Designing an antibody Fv against muconolactone delta-isomerase

An arginine stands out on one helix of our target, muconolactone delta-isomerase from Actinomycetes, with aspartates to one side and small alanines to the other. Every structure and binding effect here is a model's prediction, and experiments might show something different.

Target: MEFLVTMTTHVPDGTPPDTVDDVRAREAAHSRELAEQGHLLRLWRPPLQPGEWRTLGLFAATDAEELERVLASMPLRIWRIDEVTPLSPHPNDPAGHSK

Starting Fv: VH: QVQLVQSGAEVKKPGASVKVSCKASGYTFTLFPMNWMRQAPGQGLEWMGWISQFKDATTYADKFQGRVTFTLDTSISTAYMELSRLRSDDTAVYYCAREATSDIEIPYFRIWGQGTLVTVSS VL: DVVMTQSPLSLPVTLGQPASISCRSSQSLVDSYGNNGLHWYLQKPGQSPQLLIYEASSRYSGVPDRFSGSGSGTDFTLKISRVEAEDVGVYYCMQGLDGRFTFGQGTKLEIK

This is the structural model for those sequences.
């Protein structure tokens, strides 16, 4: 199954910039691991208002419970709220689903 | 707590090489690119290039291509810049600097080393 | 190569008065996300450069709010609303388009 996940991040006031850098760097490394495992397919940055930190991700997992374990493993999860939209194949998808 | 500590000042003759070290602490060394800049006496800042283990890539500014080599020793969290075939106009303070994060398209440098003076004189 | 041009190169200012530094690039610095990849540094006498403003207008943590950045595309401005003695040094703008960095020539701010 594929899932569209809207990941909204809020760093607590007073968090040292070096701590934020470290979490962001570990997130990037972990995202590469998830991509290699076939769990993370795409990431996008949506239009944002000032002060917002939001990312859209296309994930693959067996079910919603596996997806939650994947999301919970991500370093940035400590500051993040995730909104999950399960997806089904669309008949008009240009990429197709016959494969 | 994040620090970059560079090796001490060096005096070299024309035609020699110099190797400047930059020891990192307080962060995960391999996850951030390391950049090198220099500043000749009384002059502005000049970018020399960067090296990243995370990106598995190295880039040299065109002016230094063929004379500069960047290396890393991840076991001691240290970056090195070696400049060969030194000339008197290579006299400068050399800086290492770490990028703020790996996920910025046009990065900036938050943390700088203290600088290493290299003097090239006959 | 992207050329960065600062003006003025020398800026004597009376304490408590405003200061303004211009930076112009030979190419647009707008990235694929709409951010301006123009950053400002201060090098105080005898020190390493320190970050002041990133992405044209965002103040770095701990930078006083008397510093502000503005501009977009190719024309950028750093302003100091009220100059203090600790603001003395050389100001640099920098860009990093395509992972290749260039600095402006620097603006030396001095107290009259």
């Amino acid at each position: 199954m594929e899932f569209l996940v809207t990941m909204t991040t809020h760093v607590p006031d007073g968090t040292p910039p070096d701590t934020v850098d470290d979490v962001r760097a570990r997130e990037a490394a972990h995202s590469r691991e998830l991509a290699e495992q076939g769990h993370l397919l795409r990431l996008w940055r949506p239009p944002l208002q000032p002060g917002e930190w939001r990312t859209l991700g296309l994930f693959a997992a067996t079910d919603a419970e596996e997806l939650e374990r994947v999301l919970a493993s991500m370093p940035l999860r400590i500051w993040r709220i995730d909104e999950v939209t399960p997806l089904s194949p669309h008949p008009n998808d240009p990429a197709g689903h016959s494969k | 707590q994040v620090q970059l500590v560079q090796s001490g000042a060096e005096v070299k003759k024309p035609g020699a090489s110099v190797k400047v070290s930059c020891k990192a602490s307080g962060y995960t060394f391999t996850l951030f690119p390391m950049n090198w800049m220099r500043q000749a006496p009384g002059q502005g800042l000049e970018w020399m290039g960067w090296i990243s283990q995370f990106k598995d890539a190295t880039t040299y500014a065109d002016k230094f291509q063929g004379r500069v080599t960047f290396t890393l020793d991840t076991s001691i969290s240290t970056a090195y810049m070696e400049l060969s075939r030194l000339r008197s106009d290579d006299t400068a303070v050399y800086y290492c600097a770490r990028e703020a994060t790996s996920d910025i398209e046009i990065p900036y440098f938050r943390i700088w080393g203290q600088g290493t003076l290299v003097t090239v004189s006959s | 190569d992207v050329v960065m041009t600062q003006s003025p190169l020398s800026l004597p200012v009376t304490l408590g008065q405003p200061a303004s530094i211009s930076c112009r690039s030979s190419q647009s610095l707008v990235d694929s996300y709409g951010n301006n990849g123009l950053h400002w540094y201060l090098q105080k006498p005898g020190q390493s450069p320190q970050l002041l403003i990133y992405e044209a207008s965002s103040r770095y943590s701990g930078v006083p709010d008397r510093f502000s950045g503005s501009g977009s595309g190719t024309d950028f401005t750093l302003k100091i609303s009220r100059v203090e003695a600790e603001d003395v040094g050389v100001y640099y703008c920098m860009q990093g388009l395509d992972g290749r960095f260039t600095f402006g020539q620097g603006t030396k701010l001095e107290i009259k």

Numbering is sequential along each chain. Binder residues carry VH or VL, and unprefixed residues, such as that arginine, R24, are the target's. Each step mutates the working design, the best so far.

Problem. What happens when CDR-H3 takes VH A100R, VH D103Q and VH R110L together?

Solution. The variant comes out behind in the prediction and is dropped. Originally VH A100 grazes D21, while VH D103 and VH R110 form salt bridges with R24 and D21 respectively. Neutral replacements cannot keep those bridges, a plausible cause, but the new pose is uncertain and no mutation is isolated.

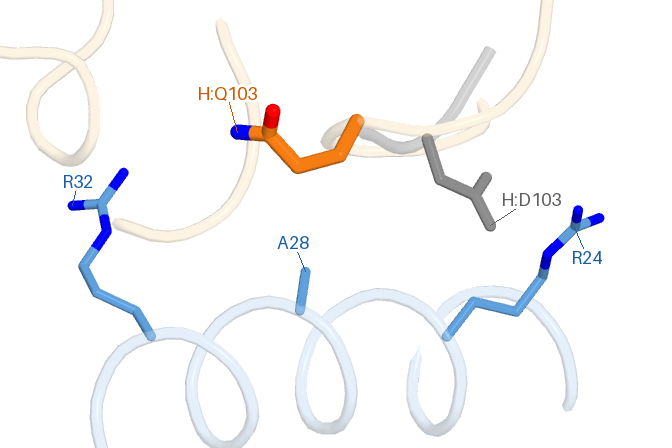
VH D103Q overlaid on the earlier pose, with the old side chain gray, the new one orange, and target R24, A28 and R32 blue. The close-ups each come from a single predicted structure, whose polar contacts are dashed; a bond that most other predictions lack is treated as absent in the text.

Problem. How does VH E105P, in the same loop, fare?

Solution. Predicted affinity falls, so the starting design stays. The glutamate has no stable target contact and the proline variant cannot be placed reliably, leaving the loss unexplained.

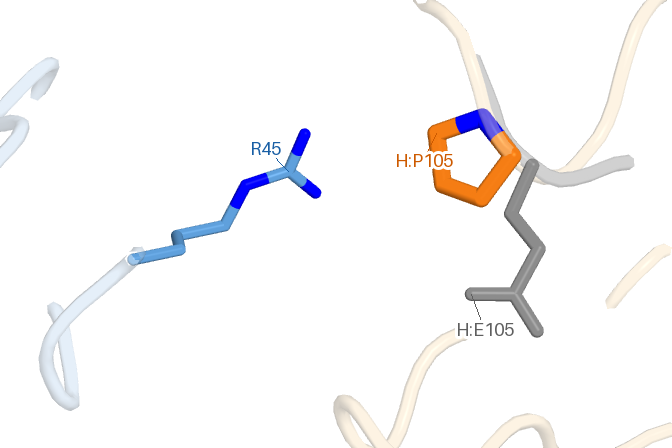
VH E105P overlaid on the earlier pose, near R45.

Problem. And a proline earlier in CDR-H3, VH T101P?

Solution. This is a large predicted gain, and we keep it. Threonine rests against R24, whereas proline meets both R24 and D21. Its ring probably fits the helix surface while stiffening the loop in a useful shape.

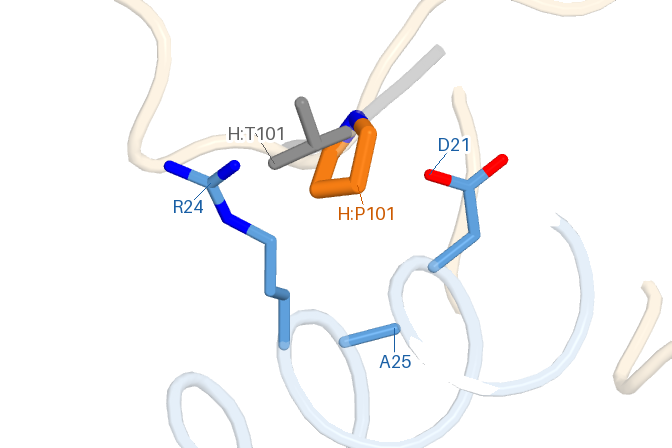
VH T101P beside D21, R24 and A25.

Problem. What follows from reversing a CDR-H3 charge with VH D103R?

Solution. Predicted binding is sharply reduced, and aspartate stays. It lies against R24, pairs with its charge and makes a backbone hydrogen bond with R45. The variant has no dependable pose, but these two arginines would likely repel a third.

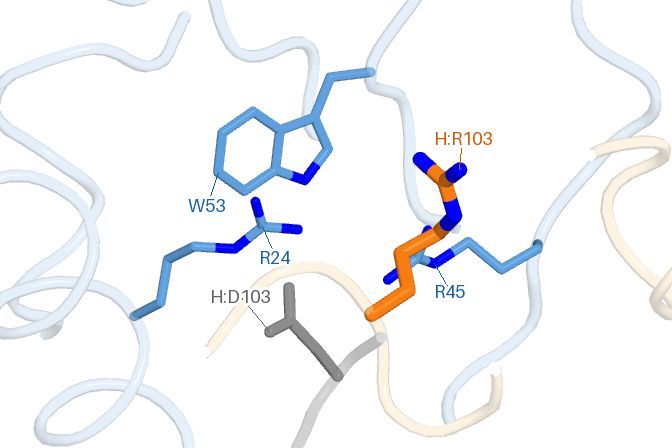
VH D103R overlaid on the earlier pose, with R24, R45 and W53.

Problem. What if VH F32I in CDR-H1, VH R110M in CDR-H3 and VL S61L in CDR-L2 arrive together?

Solution. The predicted effect is strongly negative, so none is kept. In the working design, VH F32 covers D21 and A25, VH R110 bridges to D18 and D21, and VL S61 touches P17. Losing the ring or the charge could matter, but the variant's placement is unclear and the causes cannot be separated.

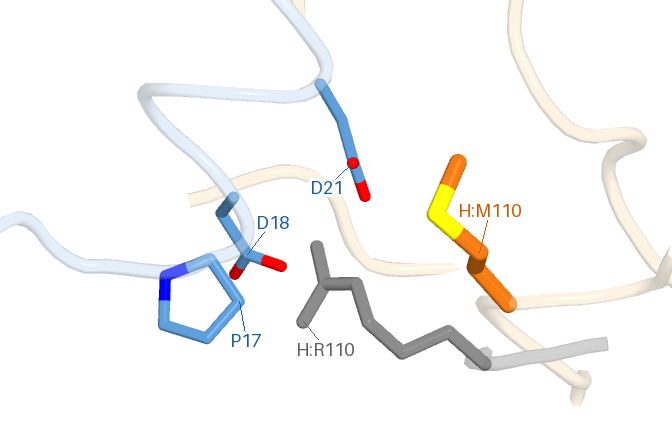
VH R110M with P17, D18 and D21.

Problem. What does VL Y60I do in CDR-L2?

Solution. Predicted affinity rises, and isoleucine joins the working design. Tyrosine only brushes P17, and isoleucine has no lasting contact, but VH L31 now reaches A29. The benefit may be indirect, through a shift in how the Fv sits.

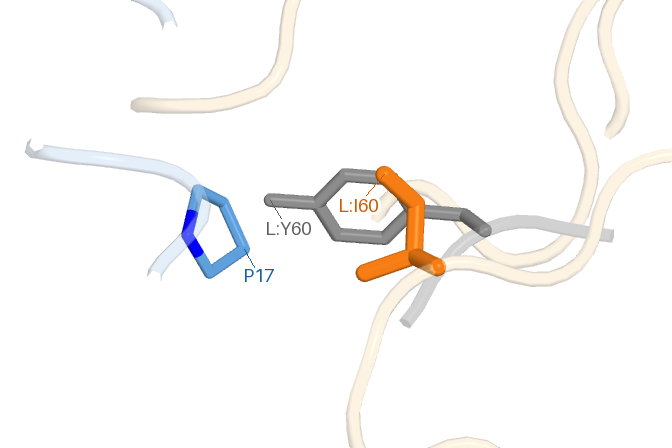
VL Y60I near P17.

Problem. How does an added acid in CDR-L1, VL N35D, compare?

Solution. Predicted binding is essentially unchanged, so the working design stands. Asparagine has no regular target partner, while aspartate forms a salt bridge with R45. Perhaps the attraction only repays the cost of taking both charges out of water.

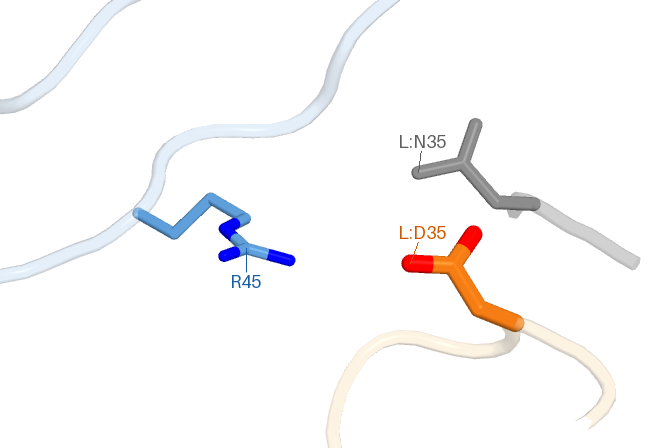
VL N35D beside R45.

Problem. What does the CDR-H3 mutation VH R110L do alone?

Solution. It brings a predicted loss, and arginine remains. Leucine still touches P17 and D18, but the salt bridges to D18 and D21 disappear. VH Y108 gains packing and a hydrogen bond with D21, and VL I60 meets P17, apparently without compensating. This acidic patch seems to favor a positive partner.

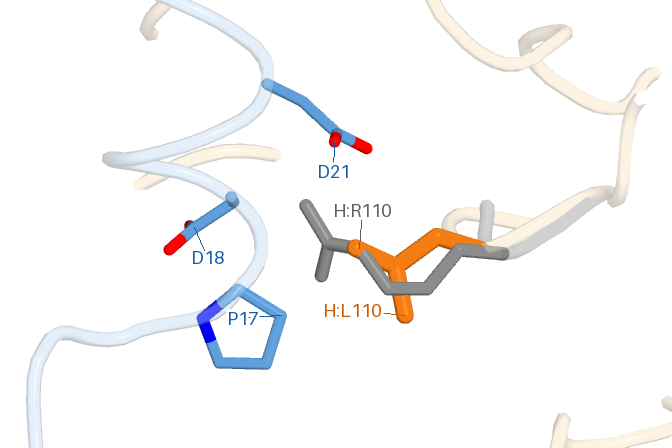
VH R110L with P17, D18 and D21.

Problem. What does VH E105P do in the present CDR-H3?

Solution. The prediction is about level, and the mutation is set aside. Unlike glutamate, proline leans on R45, and VH D103 gains packing against R24. Since this mutation lost ground earlier, its effect appears to depend on the surrounding sequence.

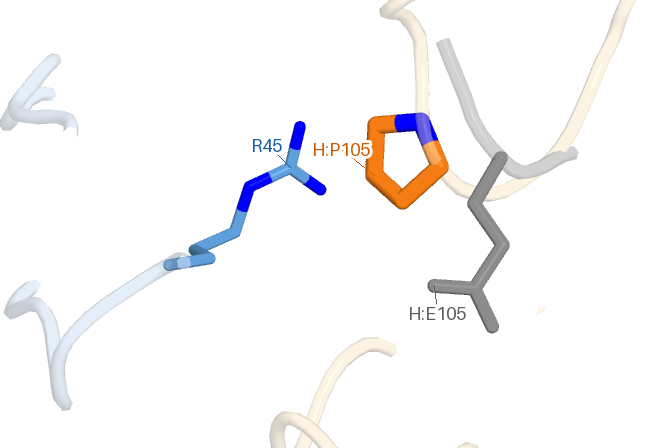
VH E105P beside R45.

Problem. What about VH F32Y in CDR-H1 with VH P101E and VH I104W in CDR-H3?

Solution. The trio comes out far behind in the prediction and is discarded. Beforehand, VH F32 contacts D21 and A25, VH P101 contacts D21 and R24, and VH I104 lies against R24. Glutamate might repel D21, or the larger aromatics might crowd the helix, but no trustworthy pose settles the matter.

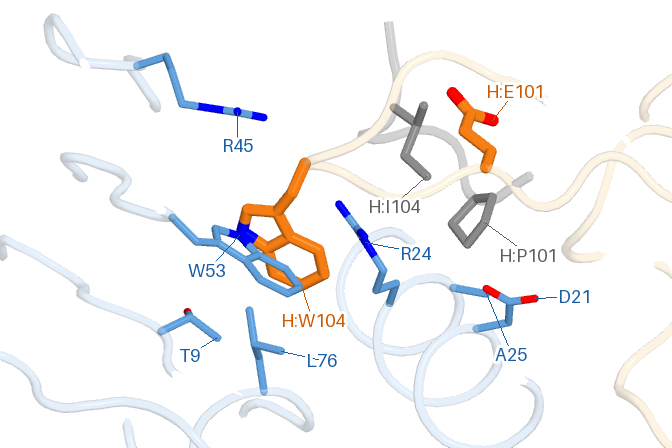
VH I104W and VH P101E overlaid on the earlier pose, with target residues including D21, R24, R45 and W53.

Problem. How does VL S32K, adding a positive charge to CDR-L1, turn out?

Solution. Predicted affinity holds roughly steady, and serine stays. Neither side chain consistently reaches the target, so the charge probably faces solvent.

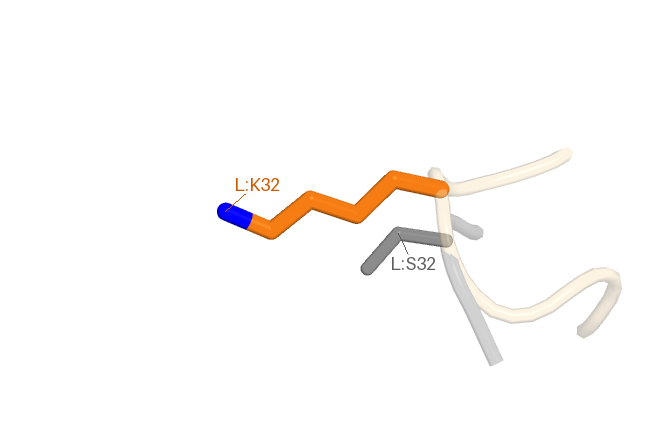
VL S32K, with no target residue close enough to draw.

Problem. And swapping a hydroxyl for a methyl in CDR-H1, VH T28V?

Solution. The predicted effect is about neutral, and we retain threonine. Both residues merely skim D22, which suggests a tolerant edge position. VH L31 loses its contact with A29 at no evident cost.

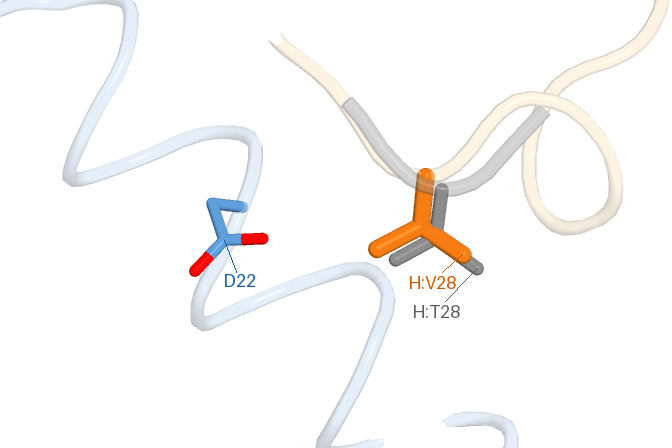
VH T28V near D22.

Problem. What happens when VH P33A in CDR-H1 accompanies VH E105P and VL N35D?

Solution. Predicted binding is improved, and all three are carried forward. None of the old residues engages the target steadily, and among the new ones only VL D35 grazes R45, so contacts do not explain the gain. Two of these mutations were neutral singly on this working design, but VH P33A is never tested alone, so either it or the combination may be responsible.

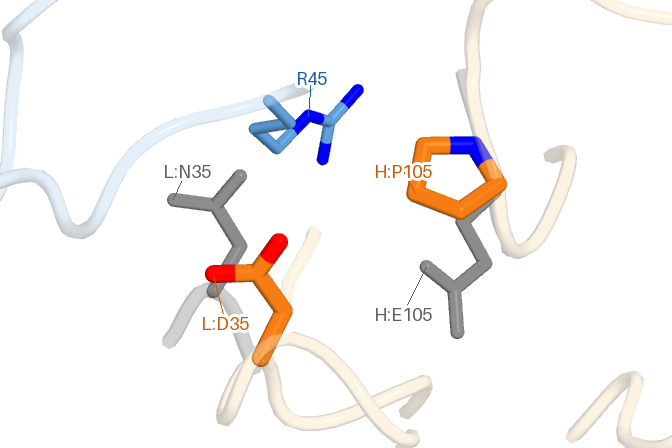
VL N35D and VH E105P with R45.

Problem. What does VH P101S do to CDR-H3?

Solution. Predicted affinity falls steeply, so proline stays. Serine keeps the R24 contact but loses D21, resembling the original threonine. Both hydroxyl residues trail proline by a wide margin, supporting the idea that the ring's fit or rigidity matters.

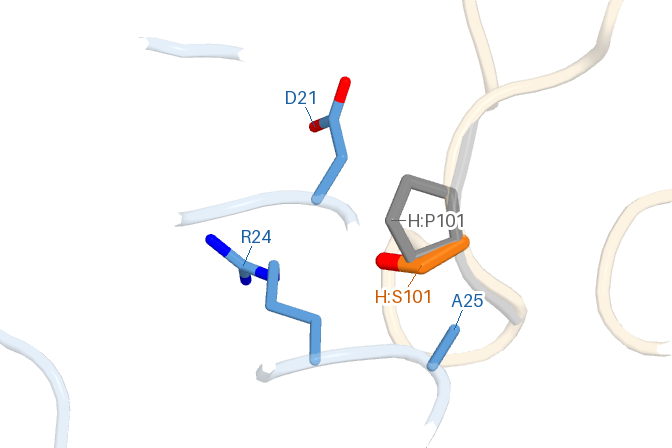
VH P101S beside D21, R24 and A25.

Problem. How does VL S61E in CDR-L2 compare?

Solution. This step is a near tie in the prediction and is not adopted. Serine and glutamate both rest on P17, which offers no charge for an acid to pair with.

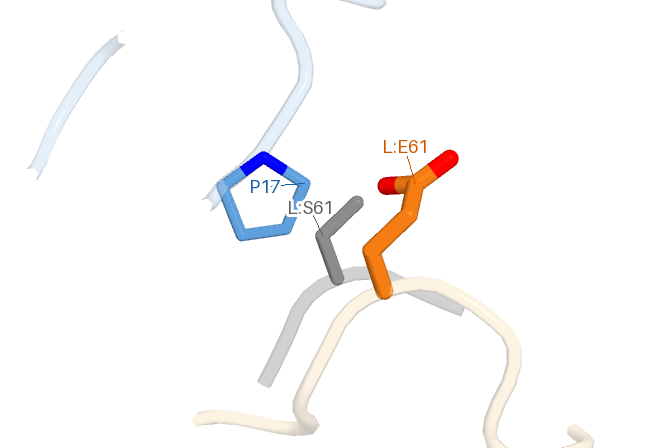
VL S61E beside P17.

Problem. What comes of VL N36T in CDR-L1?

Solution. It comes out ahead in the prediction and is kept. Neither residue holds a target contact, but VH D103 gains packing on R24 while VL Y33 leaves R45. The branched threonine may adjust the neighboring loops.

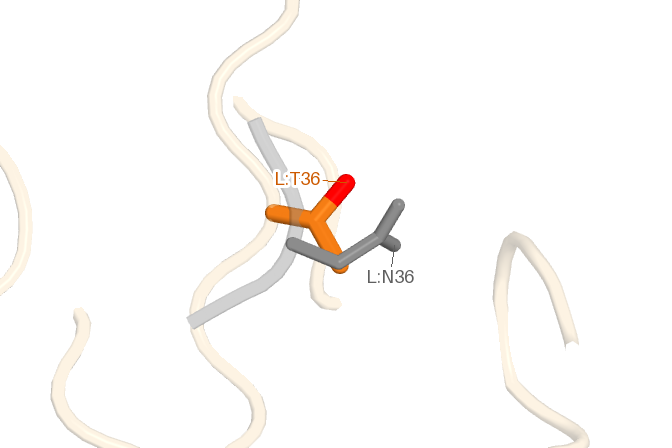
VL N36T, with no target residue close enough to draw.

Problem. What if VH F54L makes an aromatic CDR-H2 residue aliphatic?

Solution. Predicted binding is reduced, and phenylalanine remains. It spans A28, A29 and R32 and makes a backbone hydrogen bond with R32, whereas leucine retains only the R32 packing. The small alanines likely leave a flat patch that a ring covers better.

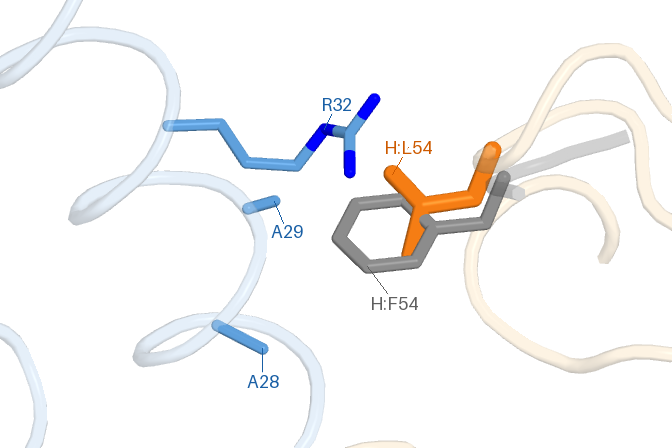
VH F54L with A28, A29 and R32.

Problem. What does removing a CDR-H3 side chain with VH S102G do?

Solution. The predicted effect is negative, so serine stays. Its light touch on A28 vanishes, and VH L31 loses A29. That second contact also went with VH T28V without penalty, so added loop flexibility may be the better explanation.

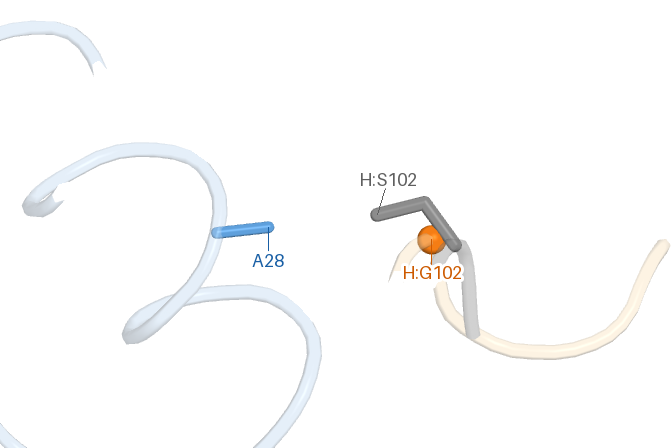
VH S102G near A28.

The best design overall carries VH P33A, VH T101P, VH E105P, VL N35D, VL N36T and VL Y60I. It comes out far ahead of the start in the prediction, with a confidently modelled interface.

Final Fv: VH: QVQLVQSGAEVKKPGASVKVSCKASGYTFTLFAMNWMRQAPGQGLEWMGWISQFKDATTYADKFQGRVTFTLDTSISTAYMELSRLRSDDTAVYYCAREAPSDIPIPYFRIWGQGTLVTVSS VL: DVVMTQSPLSLPVTLGQPASISCRSSQSLVDSYGDTGLHWYLQKPGQSPQLLIYEASSRISGVPDRFSGSGSGTDFTLKISRVEAEDVGVYYCMQGLDGRFTFGQGTKLEIK

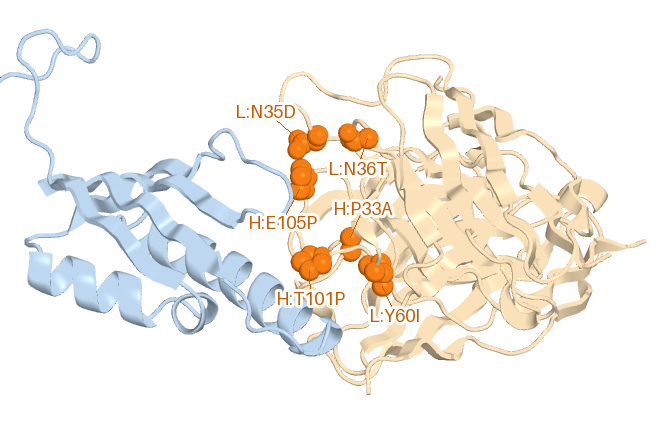
The final complex, with the target pale blue, the binder pale orange and side chains that differ from the start as orange spheres.

What, then, does this target want? The predictions favor matching charges: VH R98 and VH R110 against D21, the latter also reaching D18, and acidic VH D103 against R24. Between D21 and R24 they strongly prefer the rigid ring of VH P101. Nonpolar side chains cover more of the helix, with VH I104 on R24, VH L31 and VH F32 around A25, and aromatic VH F54 across A28, A29 and R32. In the final model VH P105 and VL D35 engage R45, though neither helps alone.

The predictions argue against a positive charge facing R24, a neutral replacement for VH R110, leucine in place of VH F54, and mutations likely to loosen CDR-H3 at VH P101 or VH S102. They also reward attention to positions just off the interface, where VL T36 and VL I60 help without steadily touching the target.